# Editing a minibinder against ribosomal protein uS2

We began with a 64-residue helical minibinder, modelled with its third helix lying across the helices and strands of its target, small ribosomal subunit protein uS2. Every structure here was predicted, and every effect came from comparing computed interfaces, with nothing measured.

The target sequence: MPVEITVKELLEAGVHFGHERKRWNPKFARYIYAERNGIHIIDLQKTMEELERTFRFIEDLAMRGGTILFVGTKKQAQDIVRMEAERAGMPYVNQRWLGGMLTNFKTISQRVHRLEELEALFASPEIEERPKKEQVRLKHELERLQKYLSGFRLLKRLPDAIFVVDPTKEAIAVREARKLFIPVIALADTDSDPDLVDYIIPGNDDAIRSIQLILSRAVDLIIQARGGVVEPSPSYALVQEAEATETPEGESEVEA

The starting design: MRREPTKKEKKIIDKFAKLYEKDPDKFVKEFDKKLGKKDVFLQLEVLYYLWFKKGDEFYKKLLS

Modelled complex:
């Protein structure tokens, strides 16, 4: 394992808690240990095996200077995806996947150019020469483009891989990557089709602690592979905040 | 599917299960000391067996 993740860390983060039994994808069966109280329990031995393979791929890609596009639009993933991708110096999509971000990259990249134009306009005195109604309209356009493209704008050419939190949620991104033969890395829960993922990490994709653990260690590996010094991830603060507002056992833990 | 533990592995699993029954605090220390670094298969066999057999009390004790 290029970066250390222990069994205890996976258990503490709840990586092994899948979804309700009725939500499962039968193709995921090889990654399921058992059912407990209506919830599938993911086999962490399989998770550890796939982590070894997946992290070796990430390490190799990072050593070659490859670009990984991080994708995660569910609420509990949005801030972690942004913070970890920024920590790795990698592009991300955390608000909404716009159809064609990969398959129509040229057209979507023109929206990034527009974003840059608006930023320059608002940084100049020229904006104050426009009618106030136009200033408001342009400000709304700028804010919308910043929201959806702030992480994507770093992507100057198609990425060498995508890293997806919840490939079922992000099915459009996965489909686009596969059409272009871009490797798909994913944190994939029990409702996922693992055949659509090239480098799978079987695990809980709903719990913020699980998402933070997996993403932070992948990014630690990227930093390490590029010769950087790995420091504690600031995204753990998001886990602490979420747990401070949550009662004990509020995670998707299943009772005996 | 998941492989079956060997006879030697089954004895280790039984040893840790009996240790948990006798002295849960010692179980945590010995588990972390002896299994916690390299034997992922045995770690998970012990943990999942005890969690499913002894319930959430075991699980909470392990993570305390």
């Amino acid at each position: 394992m290029p970066v250390e993740i222990t069994v205890k860390e996976l258990l503490e983060a709840g990586v092994h808690f899948g979804h309700e039994r009725k939500r499962w994808n039968p193709k995921f069966a090889r990654y399921i240990y058992a059912e407990r109280n209506g919830i599938h329990i993911i086999d962490l031995q399989k998770t550890m095996e796939e982590l070894e393979r997946t992290f070796r791929f990430i390490e190799d890609l990072a050593m070659r200077g490859g670009t990984i596009l991080f994708v995660g639009t569910k609420k509990q993933a949005q801030d972690i995806v942004r913070m970890e991708a920024e920590r790795a110096g990698m592009p991300y999509v955390n608000q909404r996947w716009l159809g064609g971000m990969l398959t129509n990259f040229k057209t979507i990249s023109q929206r990034v150019h527009r974003l840059e134009e608006l930023e320059a306009l608002f940084a100049s005195p020229e904006i104050e020469e426009r009618p106030k109604k136009e200033q408001v309209r342009l400000k709304h356009e700028l804010e919308r483009l910043q929201k959806y493209l702030s992480g994507f704008r770093l992507l100057k050419r198609l990425p060498d891989a995508i890293f997806v939190v919840d490939p079922t949620k992000e099915a459009i991104a996965v489909r686009e990557a596969r059409k272009l033969f871009i490797p798909v890395i994913a944190l994939a829960d029990t409702d996922s089709d693992p055949d659509l993922v090239d480098y799978i990490i079987p695990g809980n994709d709903d719990a913020i602690r699980s998402i933070q653990l997996i993403l932070s260690r992948a990014v630690d590996l990227i930093i390490q592979a590029r010769g950087g010094v790995v420091e504690p991830s600031p995204s753990y603060a998001l886990v602490q905040e979420a747990e401070a507002t949550e009662t004990p056992e509020g995670e998707s833990e299943v009772e005996a | 599917m998941r492989r079956e533990p060997t006879k030697k592995e089954k004895k280790i699993i039984d040893k840790f299960a009996k240790l948990y029954e006798k002295d849960p605090d010692k179980f945590v220390k010995e588990f972390d000391k002896k299994l916690g670094k390299k034997d992922v298969f045995l770690q998970l066999e012990v943990l999942y067996y005890l969690w499913f057999k002894k319930g959430d009390e075991f699980y909470k004790k392990l993570l305390s």

At one end of the binder's third helix, V40, F41, Q43, L44 and L47 met a helical patch formed by target V7, L11, L44, Q45 and M48. At the other, binder Y48, W51 and F52 lay against target H16, F17, Y33, A34, R36 and I41. The fourth helix added Y59 and L63, and salt bridges joined binder R2, D32 and D56 to target D43, K8 and R36, respectively.

Each variant was made from, and compared with, the best design so far, which we'll call the reference.

## M1E/R2L/L63D

The M1E/R2L/L63D variant showed poorer predicted binding. In the binder's opening loop, M1 had only grazed target K46, while R2 had rested on target Y33 and paired with D43. Binder L63 had sat against target K8, L11 and E12.

The model could not place this variant reliably. Removing the arginine's charge and putting a carboxylate beside a target leucine were both plausible costs, but their effects could not be separated.

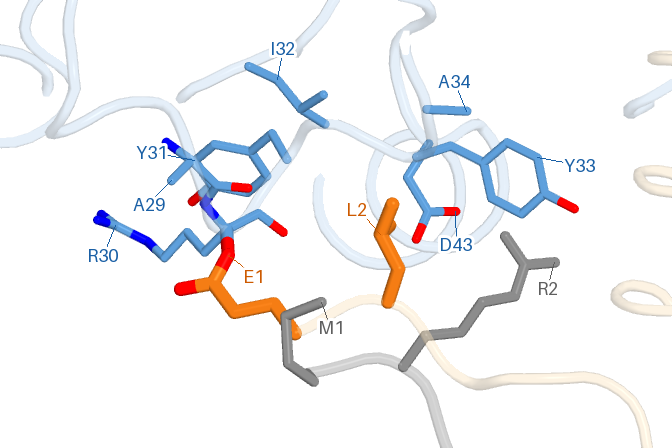
Binder edits R2L and M1E near target Y33 and D43, with old side chains in gray, new ones in orange and target residues in blue. In every panel, a dashed line is a polar contact in that particular model; the description keeps to bonds found in a majority of the models.

## Y48N

According to the structural model, Y48N decreased binding to the target. On the binder's third helix, the tyrosine had leaned on target Y33 and I41 and hydrogen-bonded to the backbone of I42. No dependable pose emerged for asparagine, which was probably too short and polar to cover that surface.

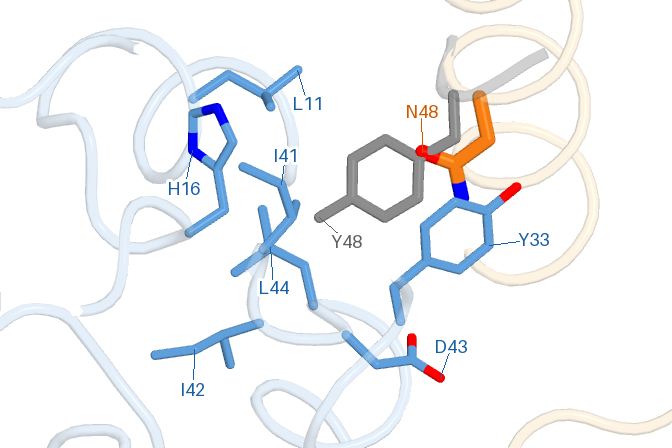
Y48N, with the variant laid onto the earlier design's pose, near target Y33, I41 and I42.

## Y48A/F52I/D56N

Modelling Y48A/F52I/D56N suggested poorer binding. Alongside the binder's Y48, F52 had covered target Y33, A34, R36 and I41, and D56 had formed the salt bridge to R36. The variant's position was uncertain. It gave up aromatic rings and a negative charge that all faced the target's strands, and any of those losses could have contributed.

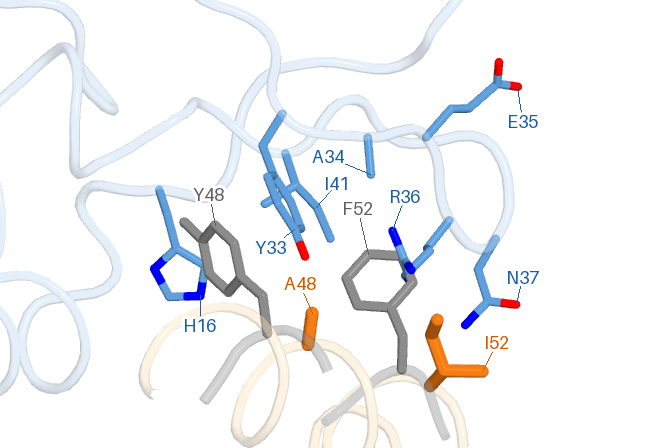
Y48A and F52I beside target Y33, A34, R36 and I41.

## Y48K

The Y48K variant was predicted to bind less tightly than the reference. Lysine offered more reach than asparagine, but it brought a flexible, charged chain where the ring had met target Y33 and I41. The model gave no trustworthy placement, so the cost of burying that charge remained an inference.

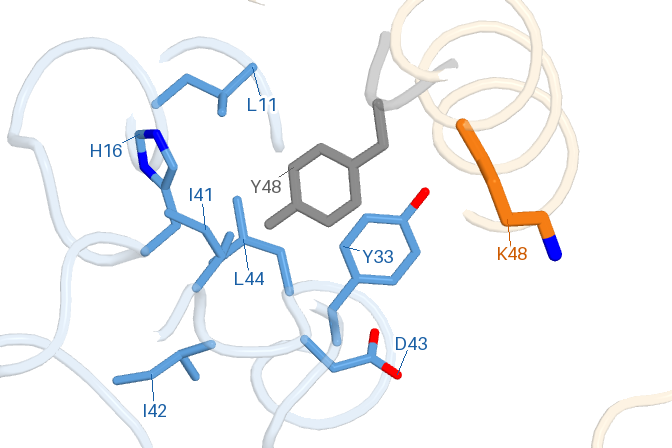
Y48K among target Y33, I41, I42 and D43.

## Y48Q

In the Y48Q variant, the binder's modelled hold on the target was weaker. Glutamine could in principle have hydrogen-bonded to the backbone of target I42, as tyrosine had, but no clear pose supported that. Taken with asparagine and lysine, it suggested that a polar tip was a poor substitute for nonpolar bulk against target Y33.

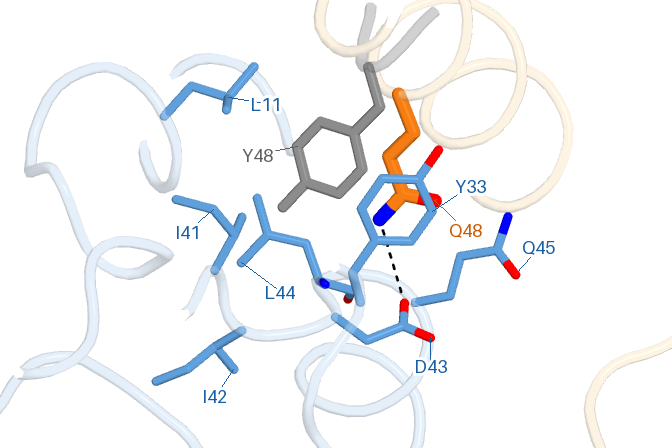
Y48Q near target Y33, I41, I42 and L44.

## G55Q

With G55Q made, the binder was expected to grip the target more loosely than the reference did. G55 sat in the loop between the binder's third and fourth helices and just brushed target R36. That contact explained little, and the variant could not be positioned with confidence. Glycine can adopt backbone angles that other residues find costly, so the turn may have depended on it.

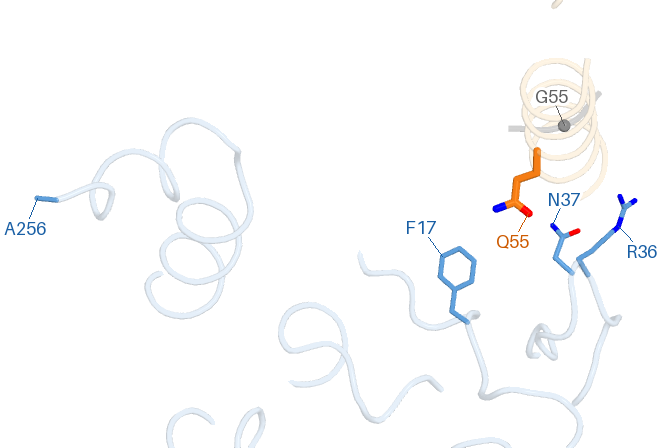
G55Q near target F17, R36 and N37.

## F31Y

The F31Y variant showed better predicted binding. This edit added a hydroxyl to a ring on the binder's second helix, yet neither side chain kept steady contact with the target. Elsewhere, binder Y59 lost its hydrogen bond to the backbone of target L11. The contacts did not explain the gain. F31Y was carried forward, and this variant replaced the starting design as the reference.

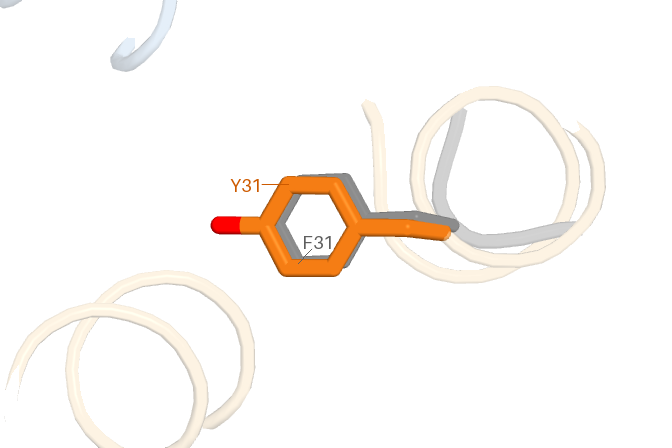
F31Y on the binder, with no target residue close enough to be drawn.

## L44S/F52A/Y59L

In the structural model, L44S/F52A/Y59L decreased binding. Binder L44 had nestled against target V7, L44 and Q45, whereas serine only skimmed Q45. Alanine at binder position 52 reduced broad coverage of the target's strands to a glancing contact with R36. Leucine at position 59 met target L11 in place of H16 and F17.

Binder F41 also lost a backbone hydrogen bond to target Q45. New contacts from binder V40 to target Q45 and binder L62 to target K8 apparently did not make up for the smaller side chains.

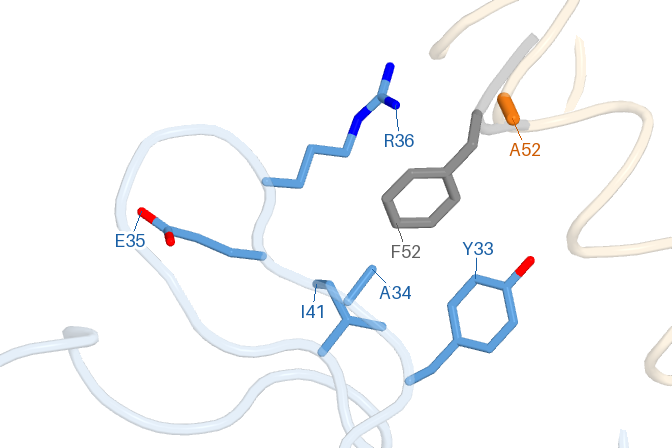
F52A facing target Y33, A34, R36 and I41.

## Y59L

Evaluating Y59L alone in the model suggested poorer binding. On the binder's fourth helix, tyrosine had hydrogen-bonded to target H16 and lain against H16 and F17. Leucine scarcely reached target L11 and H16. Although binder L62 gained contact with target K8, losing the ring and its hydroxyl at this target loop seemed to matter more.

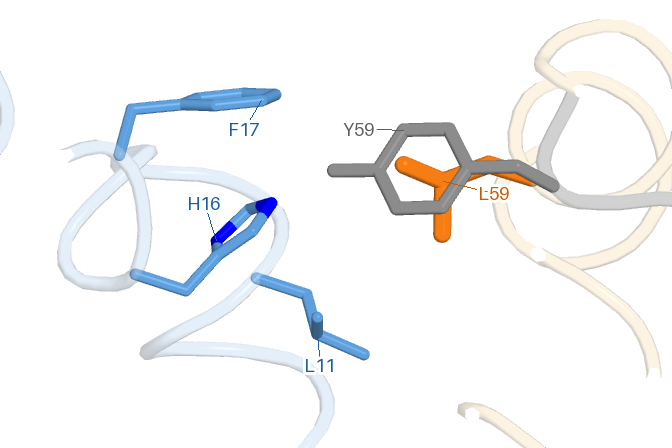
Y59L beside target L11, H16 and F17.

## Y59N

The Y59N variant was computed to bind far less tightly than the reference. The model found no convincing arrangement for it. Asparagine, smaller and more polar than leucine, probably could neither cover target H16 and F17 nor reach far enough to replace the tyrosine's hydrogen bond.

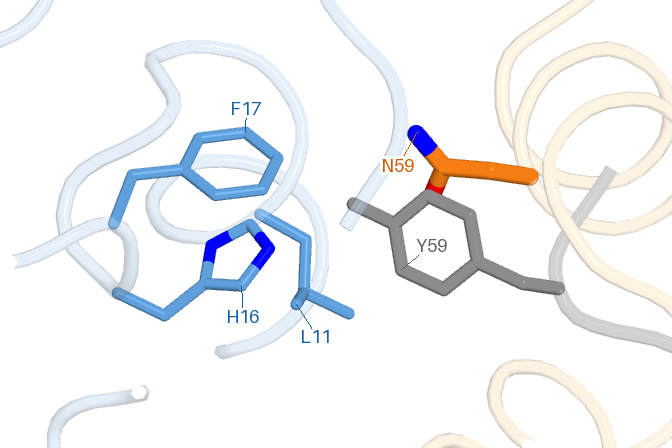
Y59N beside target L11, H16 and F17.

## Y59H

In the Y59H variant, the predicted hold on the target was weaker. Histidine kept a hydrogen bond to target H16 and still lay against F17, but its packing against H16 was gone. Binder D56 gained a hydrogen bond to target N37. The smaller ring appeared to do part of the tyrosine's job, which fitted a milder loss than with asparagine.

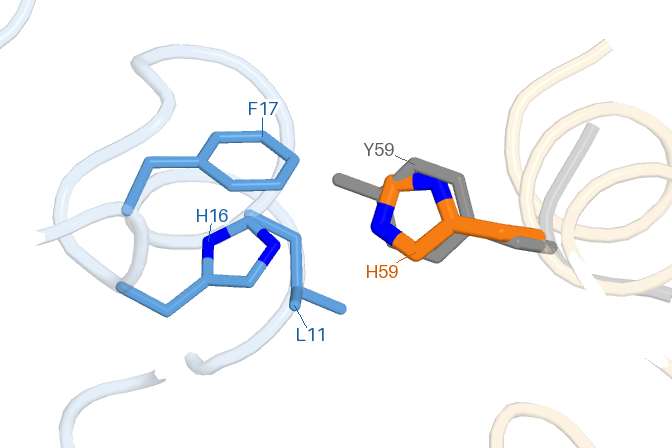
Y59H near target L11, H16 and F17.

## Y59V

Once Y59V was made, the binder was expected to grip far more loosely than the reference. Its pose was unresolved. Valine is short and branches near the backbone, so it probably fell well short of target H16 and F17 and may have suited the helix poorly. Among the replacements on this reference, the smaller valine and asparagine fared worse than leucine and histidine, suggesting that size mattered.

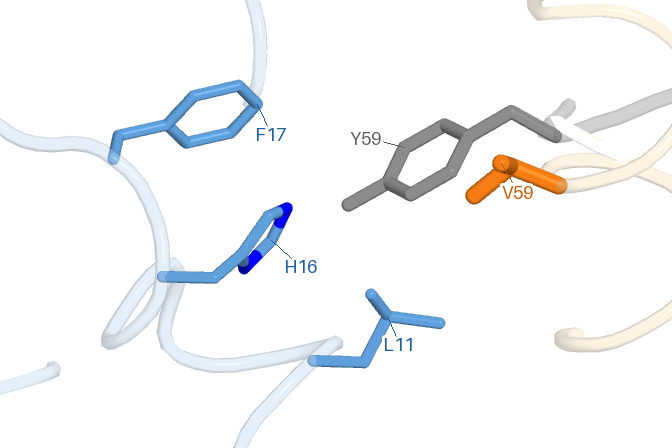
Y59V near target L11, H16 and F17.

## R2L/L44S/L47I

The R2L/L44S/L47I variant showed much poorer predicted binding. In the reference, binder R2 had engaged target Y33 and D43, binder L44 had covered target V7, L44 and Q45, and binder L47 had met target L11. No reliable complex emerged. R2L and L44S had each appeared in an earlier unfavorable combination, but neither was tested alone, so the loss could not be pinned on one edit.

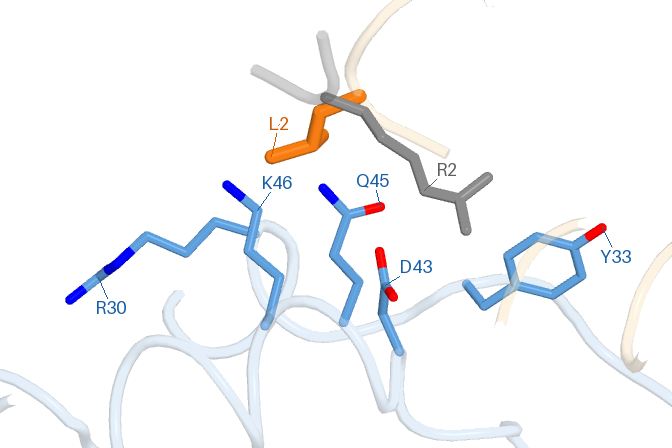
R2L near target Y33, D43 and K46.

## L47V

According to the model, L47V increased binding to the target. Valine on the binder's third helix touched target L11, just as leucine had, and the differences lay elsewhere. Binder Y59 regained its hydrogen bond to the backbone of target L11. Binder L62 settled against target K8 and hydrogen-bonded to it through its own backbone, while binder Y48 lost contact with target I41.

The shorter side chain may have let the fourth helix sit closer. L47V joined F31Y in the reference.

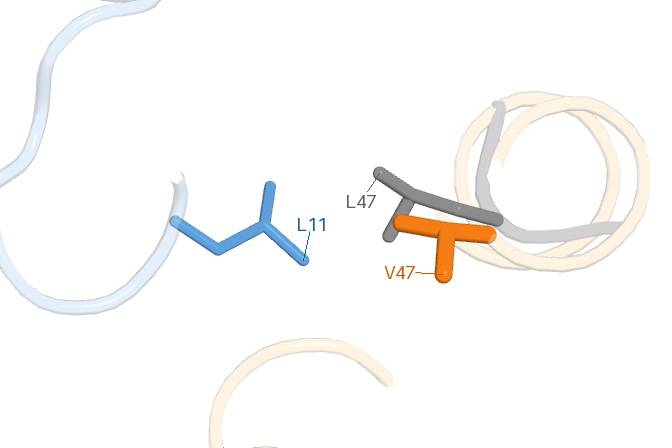
L47V next to target L11.

## V28A/L44V/D56S

Modelling V28A/L44V/D56S pointed to poorer binding. On the binder's second helix, V28 had grazed target K8, and alanine made no steady contact. Valine at binder position 44 retained target V7, L44 and Q45. Serine at position 56 exchanged the salt bridge with target R36 for contact with target E255 and a hydrogen bond to the backbone of V254.

Contacts also shifted around binder V40, F41 and Y48. The lost salt bridge was a reasonable suspect, though no variant isolated it.

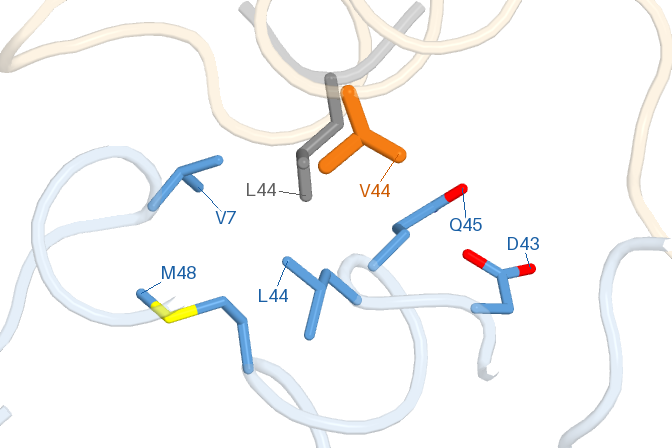
Binder edit L44V against target V7, L44 and Q45.

## Y48M

The Y48M variant was predicted to bind about as tightly as the reference. Here the binder's tyrosine had rested on target Y33 and L44 and hydrogen-bonded to the backbones of target I42 and L44. Methionine kept only the Y33 contact. Binder V47 also lost target L11, and binder F52 lost target I41.

A long nonpolar chain thus seemed sufficient without those hydrogen bonds, although the polar replacements had been tested on a different reference. Tyrosine stayed.

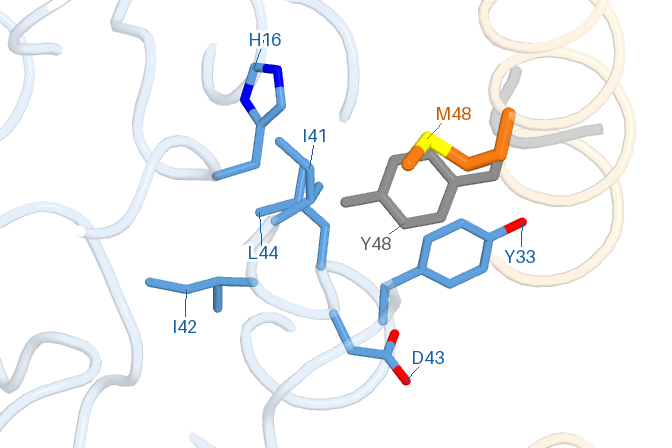
Y48M near target Y33, I42 and L44.

## L44V/Y49F/Y59L

In the L44V/Y49F/Y59L variant, the binder's computed hold was stronger. Valine at binder position 44 again preserved contact with target V7, L44 and Q45. Neither ring at position 49 steadily touched the target, and leucine at position 59 gave up the tyrosine's hydrogen bonds and packing, merely brushing target H16. Binder Y48 regained target I41, binder V40 traded target V7 for Q45, and hydrogen bonds from binder F41 to target Q45 and binder Y48 to target L44 disappeared.

These contacts offered no clear explanation. Y59L had been unfavorable alone on an earlier reference, so either its companions outweighed it or the new surroundings changed its effect. All three edits were carried forward.

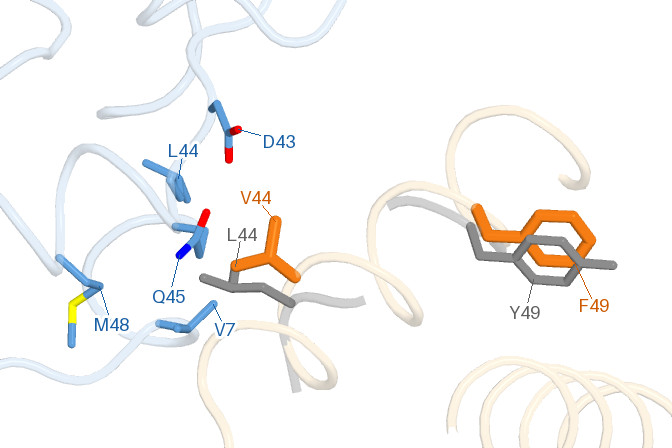
Binder edits L44V and Y49F, shown with target V7, L44, Q45 and M48.

## W51V

With W51V in place, the binder was expected to grip far more loosely than the reference. From the binder's third helix, tryptophan had spanned target H16 and F17 in the loop and R36 and I41 on the strands. Valine made only faint contact with R36, and neighboring binder F52 lost target I41. The broad indole ring probably bridged a gap that valine could not fill, and tryptophan was retained.

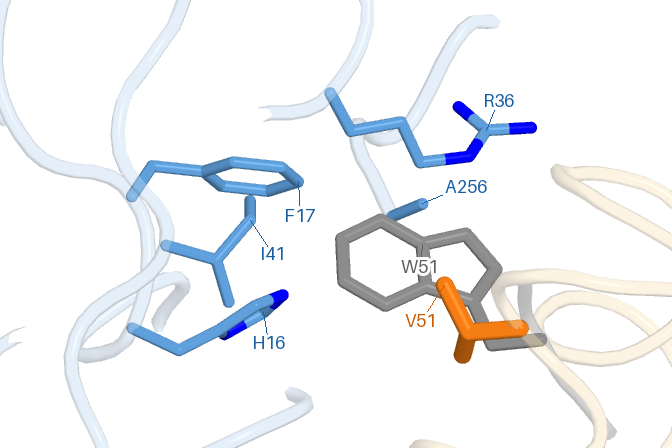
W51V among target H16, F17, R36 and I41.

## F31Y/L44V/L47V/Y49F/Y59L

The best design overall carried F31Y/L44V/L47V/Y49F/Y59L. Its predicted binding was far better than that of the start, and its interface was modelled with confidence.

The final sequence: MRREPTKKEKKIIDKFAKLYEKDPDKFVKEYDKKLGKKDVFLQVEVVYFLWFKKGDEFLKKLLS

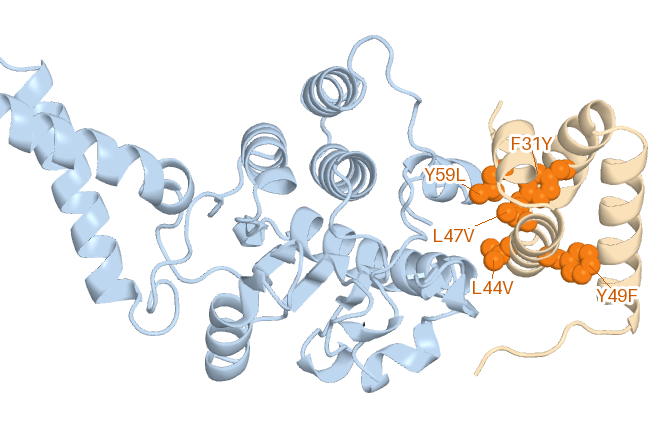
The whole final complex, with the target in pale blue, the binder in pale orange and side chains that differ from the start as orange spheres.

So what did this target want from a binder? The predictions favored large nonpolar side chains across its strands and adjoining loop: tryptophan at binder position 51, tyrosine or methionine at 48, and probably phenylalanine at 52, which was changed only in combinations. Against the target's helices, compact nonpolar residues served, with valine preferred to leucine at binder position 47 and accommodated at 44. Tyrosine was favored over phenylalanine at 31, and in the final model it joined binder L62 and L63 around target K8.

Around that core, the best design paired binder R2, D32, D56 and K60 with target D43, K8, R36 and E255, though none of these salt bridges was tested alone. Binder position 59 preferred tyrosine in single edits and accepted leucine within the final combination. The predictions argued against polar replacements at 48, small residues at 51 or 59, and glutamine in place of the loop glycine at 55.